The target is a DUF2922 domain-containing protein from Eubacteriales.

Target sequence: MMKRLQMKFKCEDGKAYNMSLQNPKDGILAKDVKDAFNTILEKKLIVNKDGSEVNALEGAKIITTTTEVLF

Starting nanobody sequence: DVQLVESGGGSVQAGGSLRLSCAASGRTSSILIMAWFRQAPGKEREFVVAIVLFLGFASYADSVKGRFTISVDNAKDTVYLQMNSLKPEDTAVYYCAAWVKREGRSKLDDYWGLGTQVTVSS

The two are predicted to dock like this:
């Protein structure tokens, strides 16, 4: 079972930026993700992509991939 | 509450390496973010790196990317900052910071260590 956290950010220039993190810990709470990234954005603790400053987290989801081997 | 104690500072020649430690105690299971900041004399405190502990997501300031690496020892509630290829511009007091979740609230509380001096000579 493989999990990734996919996050969608909005930059100050109006463009969208998507980020995926592999293998997030189990039991992640939506509130903790929101609170952590809101703090990161407020305190300017994030790397800017291509010089554009990220200014909002618009969404986050956990994607789970399961592989069943038939033979 | 959370207490943070930095160690590992010192003096090195340009091109050298140092490893800083930040040991956390208290309500450590409530820490969501740990970070390093630095402040040179006469300058404002500057962001160096942050990590979201429950994700392993790290974000570095451009000035240190590729040279500095943050890591975590969950068993000891300690984060490390490996600083390689040091430059005189890296000379500063380095502060460890933590953002801690509050029951029933969205804003996190921040806690800071007292800092450790890093000096890089030419």

All structures and outcomes here are computed predictions, and none has been tested experimentally.

## Round 1

F57W + A58I + R105S + D109P replaces two contacting binder residues: Phe57, against target Met19, Leu21 and Phe37, and Arg105, whose backbone hydrogen-bonds to target Lys31. The set is predicted to weaken binding greatly and is dropped. No reliable complex emerges, so the cause is unclear.

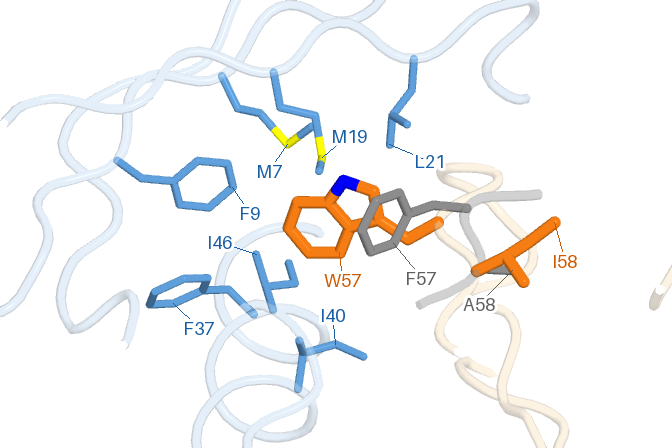
F57W + A58I near target Met19, Leu21 and Phe37, with old side chains gray, new ones orange and target residues blue. Throughout, dashed lines are the polar contacts of just the one model drawn; the description keeps to bonds found in a majority of the models.

## Round 2

A58I + R105Y changes binder Ala58, which has no stable contact, and Arg105, bonded to target Lys31. The verdict is improved predicted binding, making this the best design so far. Binder Tyr105 keeps the backbone bond, Ile58 finds no partner, and Leu55 loses target Leu21. These contacts do not explain the gain.

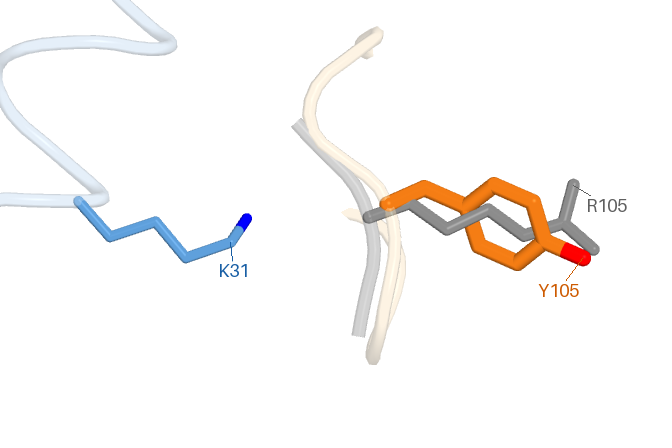
R105Y beside target Lys31.

## Round 3

A50M + W99Q alters two binder residues touching target Leu45, with Trp99 also reaching target Thr39 and Lys43. Predicted binding after the pair: sharply reduced, so neither is kept. The binder cannot be placed confidently. Crowding by methionine or loss of the broad tryptophan ring could be responsible.

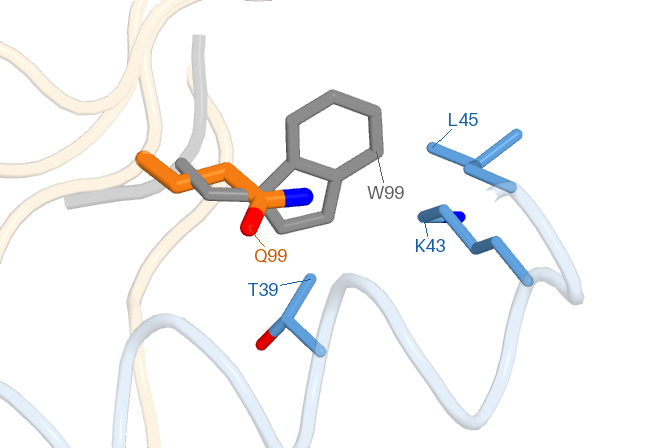
W99Q with target Thr39, Lys43 and Leu45.

## Round 4

L32M + K101R replaces binder Leu32, against target Asp32 and Ala36, and binder Lys101, salt-bridged to that aspartate. The pair improves modelled binding and is carried forward. The methionine touches only target Asp32, which the arginine merely grazes. Binder Phe57 gains target Phe9, while binder Leu108 loses target Asp35, leaving no obvious reason for the improvement.

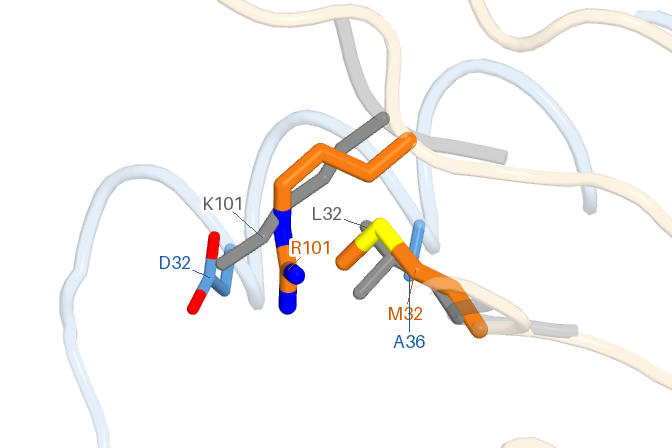
L32M + K101R with target Asp32 and Ala36.

## Round 5

In F57M + W99I + R101K + S106R, binder Phe57 starts among target Met7, Phe9, Met19, Leu21, Phe37 and Ile46. Binder Trp99 covers target Thr39, Lys43 and Leu45, Arg101 grazes target Asp32, and Ser106 hydrogen-bonds to target Asp35. The computed verdict is greatly reduced binding, and the set is discarded. No dependable structure results, though losing two aromatic rings plausibly removes much nonpolar packing.

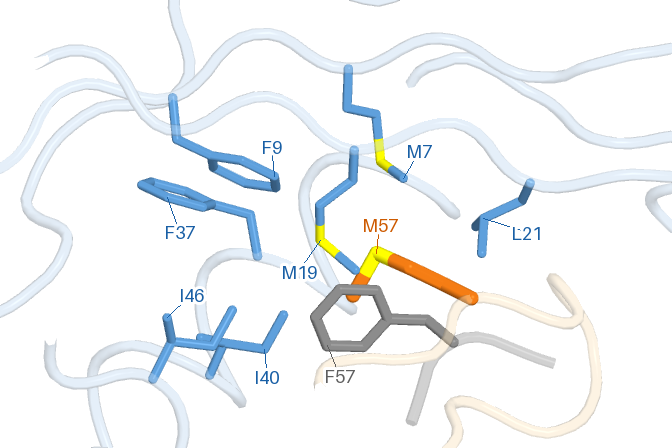
F57M among target Met7, Phe9, Met19, Leu21 and Phe37.

## Round 6

G56M + R101K changes binder Gly56 and Arg101, which brush target Leu21 and Asp32 respectively. Expected binding after these mutations: about unchanged, so the best design so far stands. Binder Lys101 restores the salt bridge and Leu108 regains target Asp35, while the new methionine makes no lasting contact. The recovered contacts bring no net benefit in this pairing.

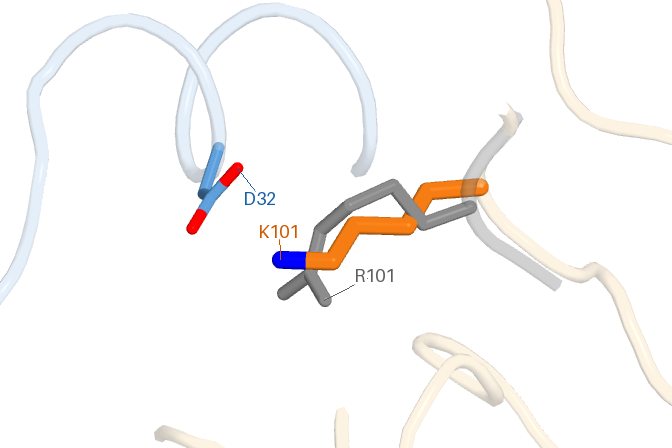
R101K beside target Asp32.

## Round 7

L55Y + S59Y + W99Q + R101H replaces binder Leu55, against target Leu5, Ile28 and Phe37, and binder Ser59, hydrogen-bonded to the target Leu45 backbone. Binder Trp99 and Arg101 start with their round 5 contacts. The combination severely weakens predicted binding and is set aside. Without a trustworthy complex, crowding by the tyrosines and loss of the tryptophan remain guesses.

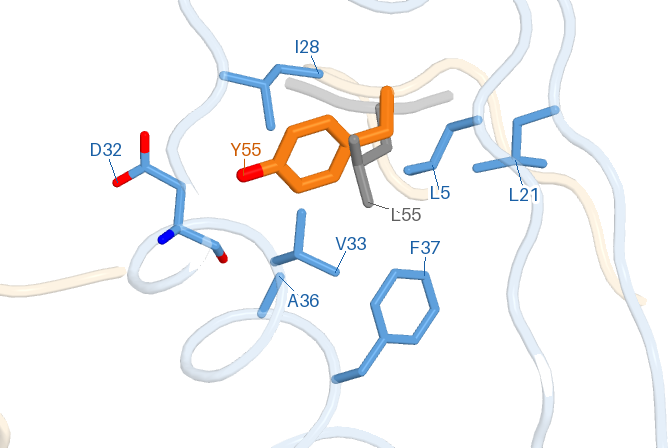
L55Y near target Leu5, Ile28 and Phe37.

## Round 8

V52I + S59L + K107R + D110E changes binder Val52, against target Phe37 and Ile40, and binder Ser59, bonded to the target Leu45 backbone. Binder Lys107 and Asp110 have no steady partners. The verdict is improved modelled binding, and all four are kept.

Binder Ile52 adds target Ala36, and Leu59 trades the hydrogen bond for packing against target Leu45 and Ile46. Binder Arg107 and Glu110 form salt bridges with target Glu42 and Lys43 respectively. Binder Arg101 now pairs with target Asp32 and Asp35, despite the like charge of target Lys31 nearby. Longer charged side chains and added nonpolar surface may both help, but no mutation is isolated.

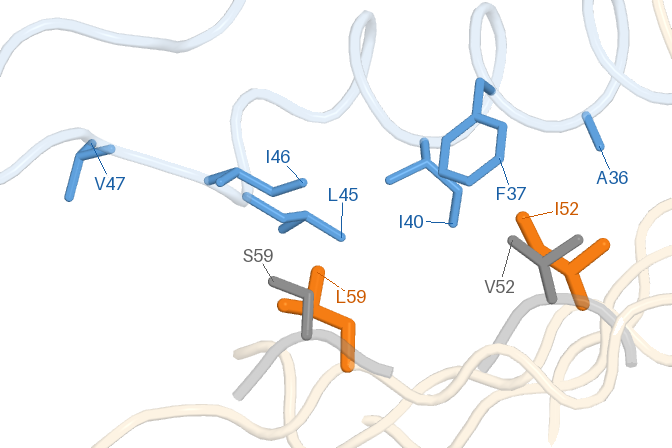
V52I + S59L with target Ala36, Phe37, Ile40, Leu45 and Ile46.

## Round 9

I33Y + Y105H replaces binder Ile33, seated on target Ala36, Thr39 and Ile40, and binder Tyr105, which skims target Lys31 and Asp35. Predicted binding after the pair: much reduced, and both are dropped. Binder Tyr33 keeps those contacts and adds hydrogen bonds to target Thr39 and the Ile40 backbone, while His105 skims only target Lys31. The new bonds may not repay the cost of burying a bulky, polar group.

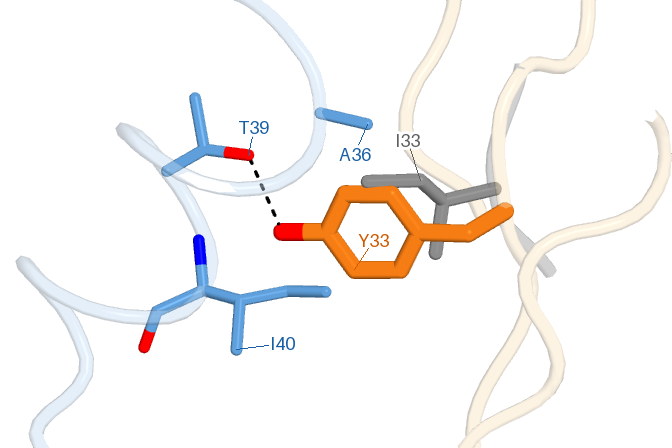
I33Y against target Ala36, Thr39 and Ile40.

## Round 10

I52V + L55T + R101I + L108F alters binder Ile52 and Leu55, which share the nonpolar patch around target Phe37, and binder Arg101 and Leu108, which both meet target Asp35. The set is expected to weaken binding greatly and is not retained. Its placement is uncertain, but putting polar threonine in that patch and removing the arginine's salt bridges are plausible costs.

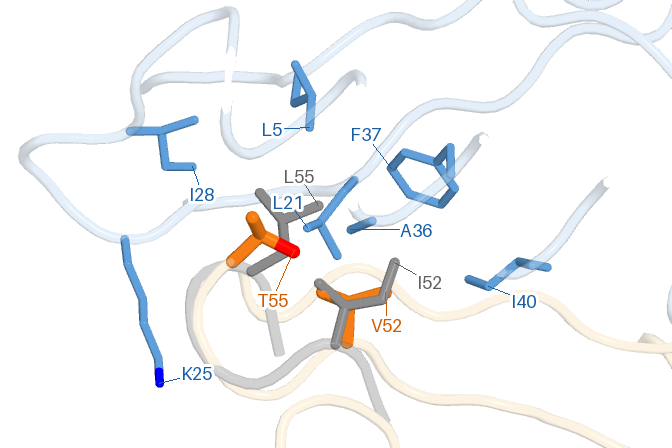
L55T + I52V near target Leu5, Leu21, Ile28, Phe37 and Ile40.

## Round 11

I33L + F54Y changes binder Ile33, on target Ala36, Thr39 and Ile40, and binder Phe54, on target Ile28, Asp32, Val33 and Ala36. The predicted verdict is far weaker binding, so neither stays. Both new residues lose target Ala36, and binder Tyr54 hydrogen-bonds to the backbone of target Asp32 and Val33. Close nonpolar fit seems to matter more here than extra hydrogen bonds, although either mutation could dominate.

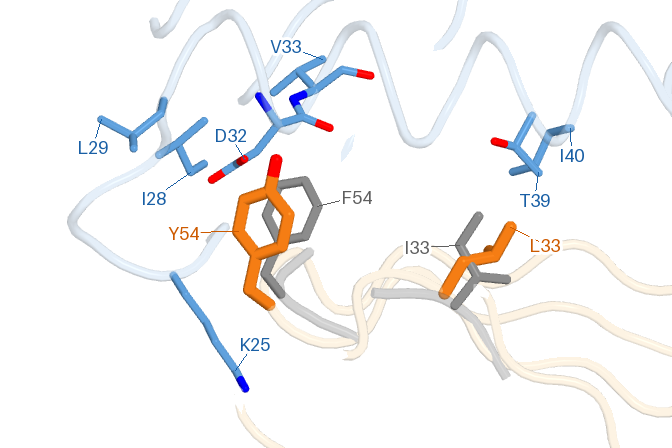
F54Y + I33L with target Ile28, Asp32, Val33, Thr39 and Ile40.

## Round 12

M32L + I52V reverts binder Met32, touching target Asp32, and binder Ile52, touching target Ala36, Phe37 and Ile40. Computed binding after the reversions: essentially unchanged, so the methionine and isoleucine remain. Binder Leu32 keeps its partner, while Val52 only grazes target Ala36 and Ile40. This hints that I52V did not drive round 8, though the reversions could offset each other.

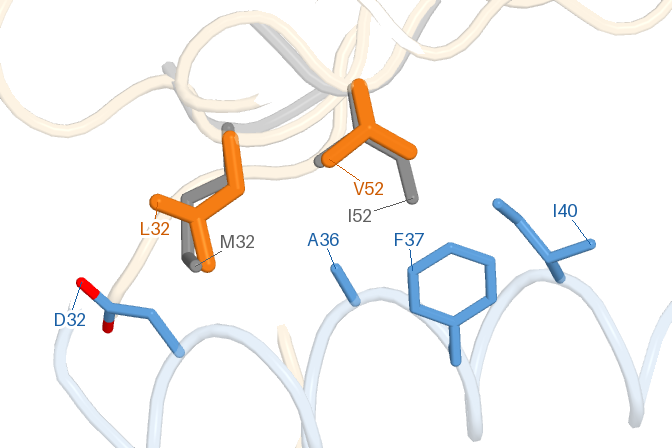
I52V + M32L with target Asp32, Ala36, Phe37 and Ile40.

## Round 13

F54L + F57W + W99H + E110Q replaces three binder aromatics: Phe54 around target Val33, Phe57 on target Met19 and Phe37, and Trp99 on target Thr39 and Lys43. It also neutralizes binder Glu110, that lysine's salt-bridge partner. The set drastically weakens modelled binding and is abandoned. No credible complex is available to separate the effects of shape and charge.

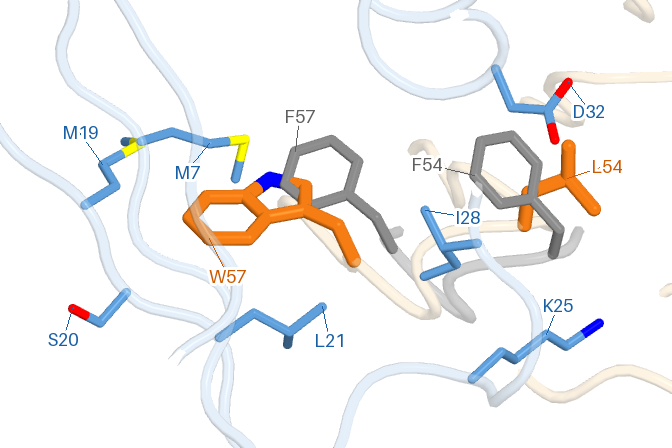
F57W + F54L near target Met19, Leu21, Ile28 and Asp32.

## Round 14

R101Y + L108K changes binder Arg101, salt-bridged to target Asp32 and Asp35, and binder Leu108, resting on the latter. The verdict is reduced predicted binding, and the pair is dropped. Binder Tyr101 lies against target Asp32, Lys108 has no stable partner, and Arg107 loses its bridge to target Glu42. Weaker charge pairing is a likely contributor.

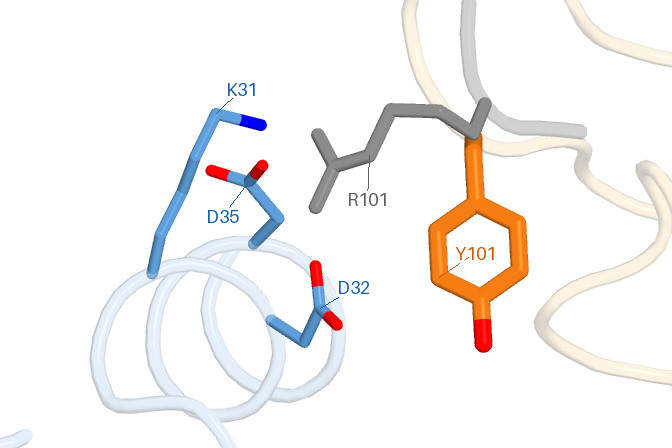
R101Y with target Lys31, Asp32 and Asp35.

## Round 15

I33V + E103R shortens binder Ile33, on target Ala36, Thr39 and Ile40, and reverses the charge of binder Glu103, which lacks steady contacts. Modelled binding after the pair: reduced, so neither is adopted. Binder Val33 reaches only target Ala36, and Arg103 remains unengaged. Lost packing is the simplest explanation, though a longer-range charge effect is possible.

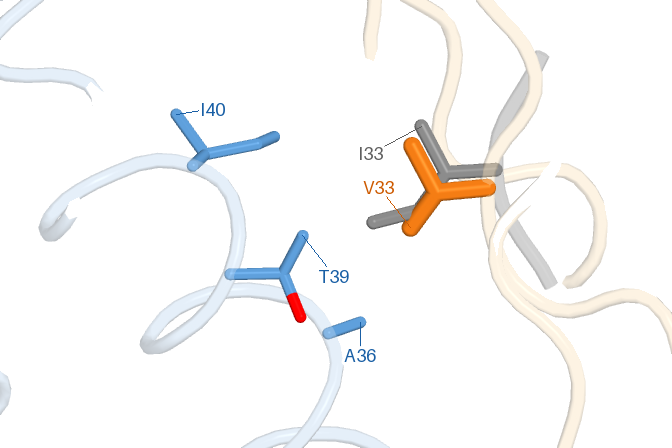
I33V beside target Ala36, Thr39 and Ile40.

## Round 16

F54V + R101P removes the binder's Phe54 ring from target Ile28, Asp32, Val33 and Ala36, and its Arg101 from target Asp32 and Asp35. The pair is predicted to weaken binding severely and is discarded. Binder Val54 retains only target Asp32, Pro101 disengages, and binder Ile33, Ile52 and Leu55 each lose some packing. The disruption appears to spread through the nonpolar core.

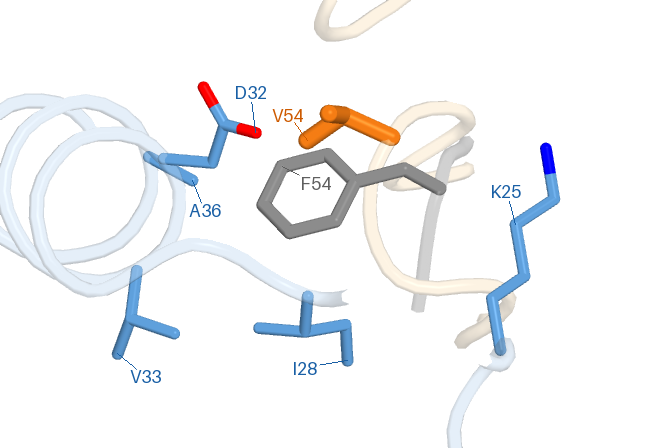
F54V near target Ile28, Asp32, Val33 and Ala36.

## Round 17

I52F + L59F enlarges binder Ile52, on target Ala36, Phe37 and Ile40, and binder Leu59, on target Leu45 and Ile46. The computed verdict is greatly reduced binding, and neither is kept. No convincing arrangement emerges, perhaps because at least one site has no room for a ring.

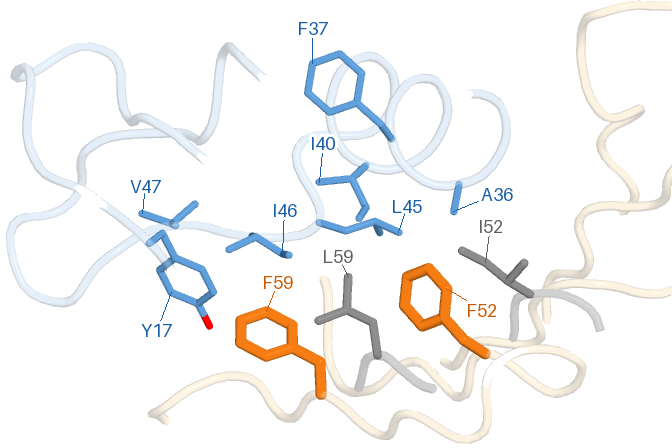
I52F + L59F with target Ala36, Phe37, Ile40, Leu45 and Ile46.

## What the predictions favor

The best design overall comes from round 8 and carries L32M + V52I + A58I + S59L + K101R + R105Y + K107R + D110E. It is predicted to bind far better than the start, with a confidently modelled interface.

Final sequence: DVQLVESGGGSVQAGGSLRLSCAASGRTSSIMIMAWFRQAPGKEREFVVAIILFLGFILYADSVKGRFTISVDNAKDTVYLQMNSLKPEDTAVYYCAAWVRREGYSRLDEYWGLGTQVTVSS

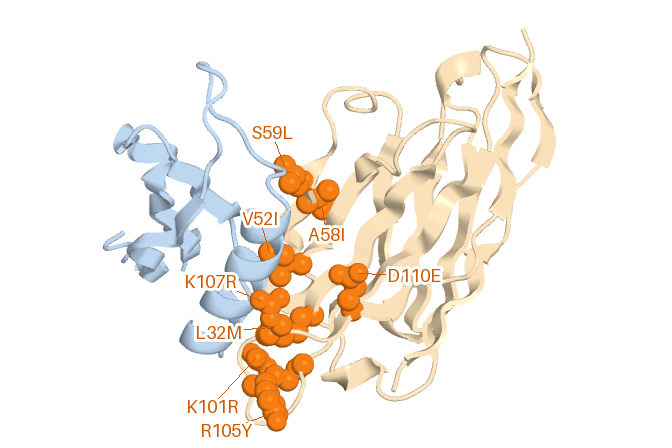
The final complex, with the target pale blue, the binder pale orange and side chains that differ from the start as orange spheres.

The predictions favor a closely fitted nonpolar core. Binder Ile33, Phe54 and isoleucine or valine at 52 cover the target helix around Ala36 and Ile40. Binder Leu55 and Phe57 extend this surface toward target Leu5, Met19 and Leu21, while binder Phe47 and Leu59 cover target Leu45. Binder Trp99 looks worth keeping: every design replacing it fares far worse, though always alongside other mutations.

Around that core, the predictions favor complementary charges: binder Arg101 facing target Asp32 and Asp35, Arg107 facing target Glu42, and Glu110 facing target Lys43. Lysine may also serve at binder position 101.

They argue against reshaping binder positions 33 and 54, even for added hydrogen bonds, and against polar groups at 55, aromatic rings at 52 and 59, or losing the positive charge at 101. Because every round combines mutations, each of these preferences remains an inference.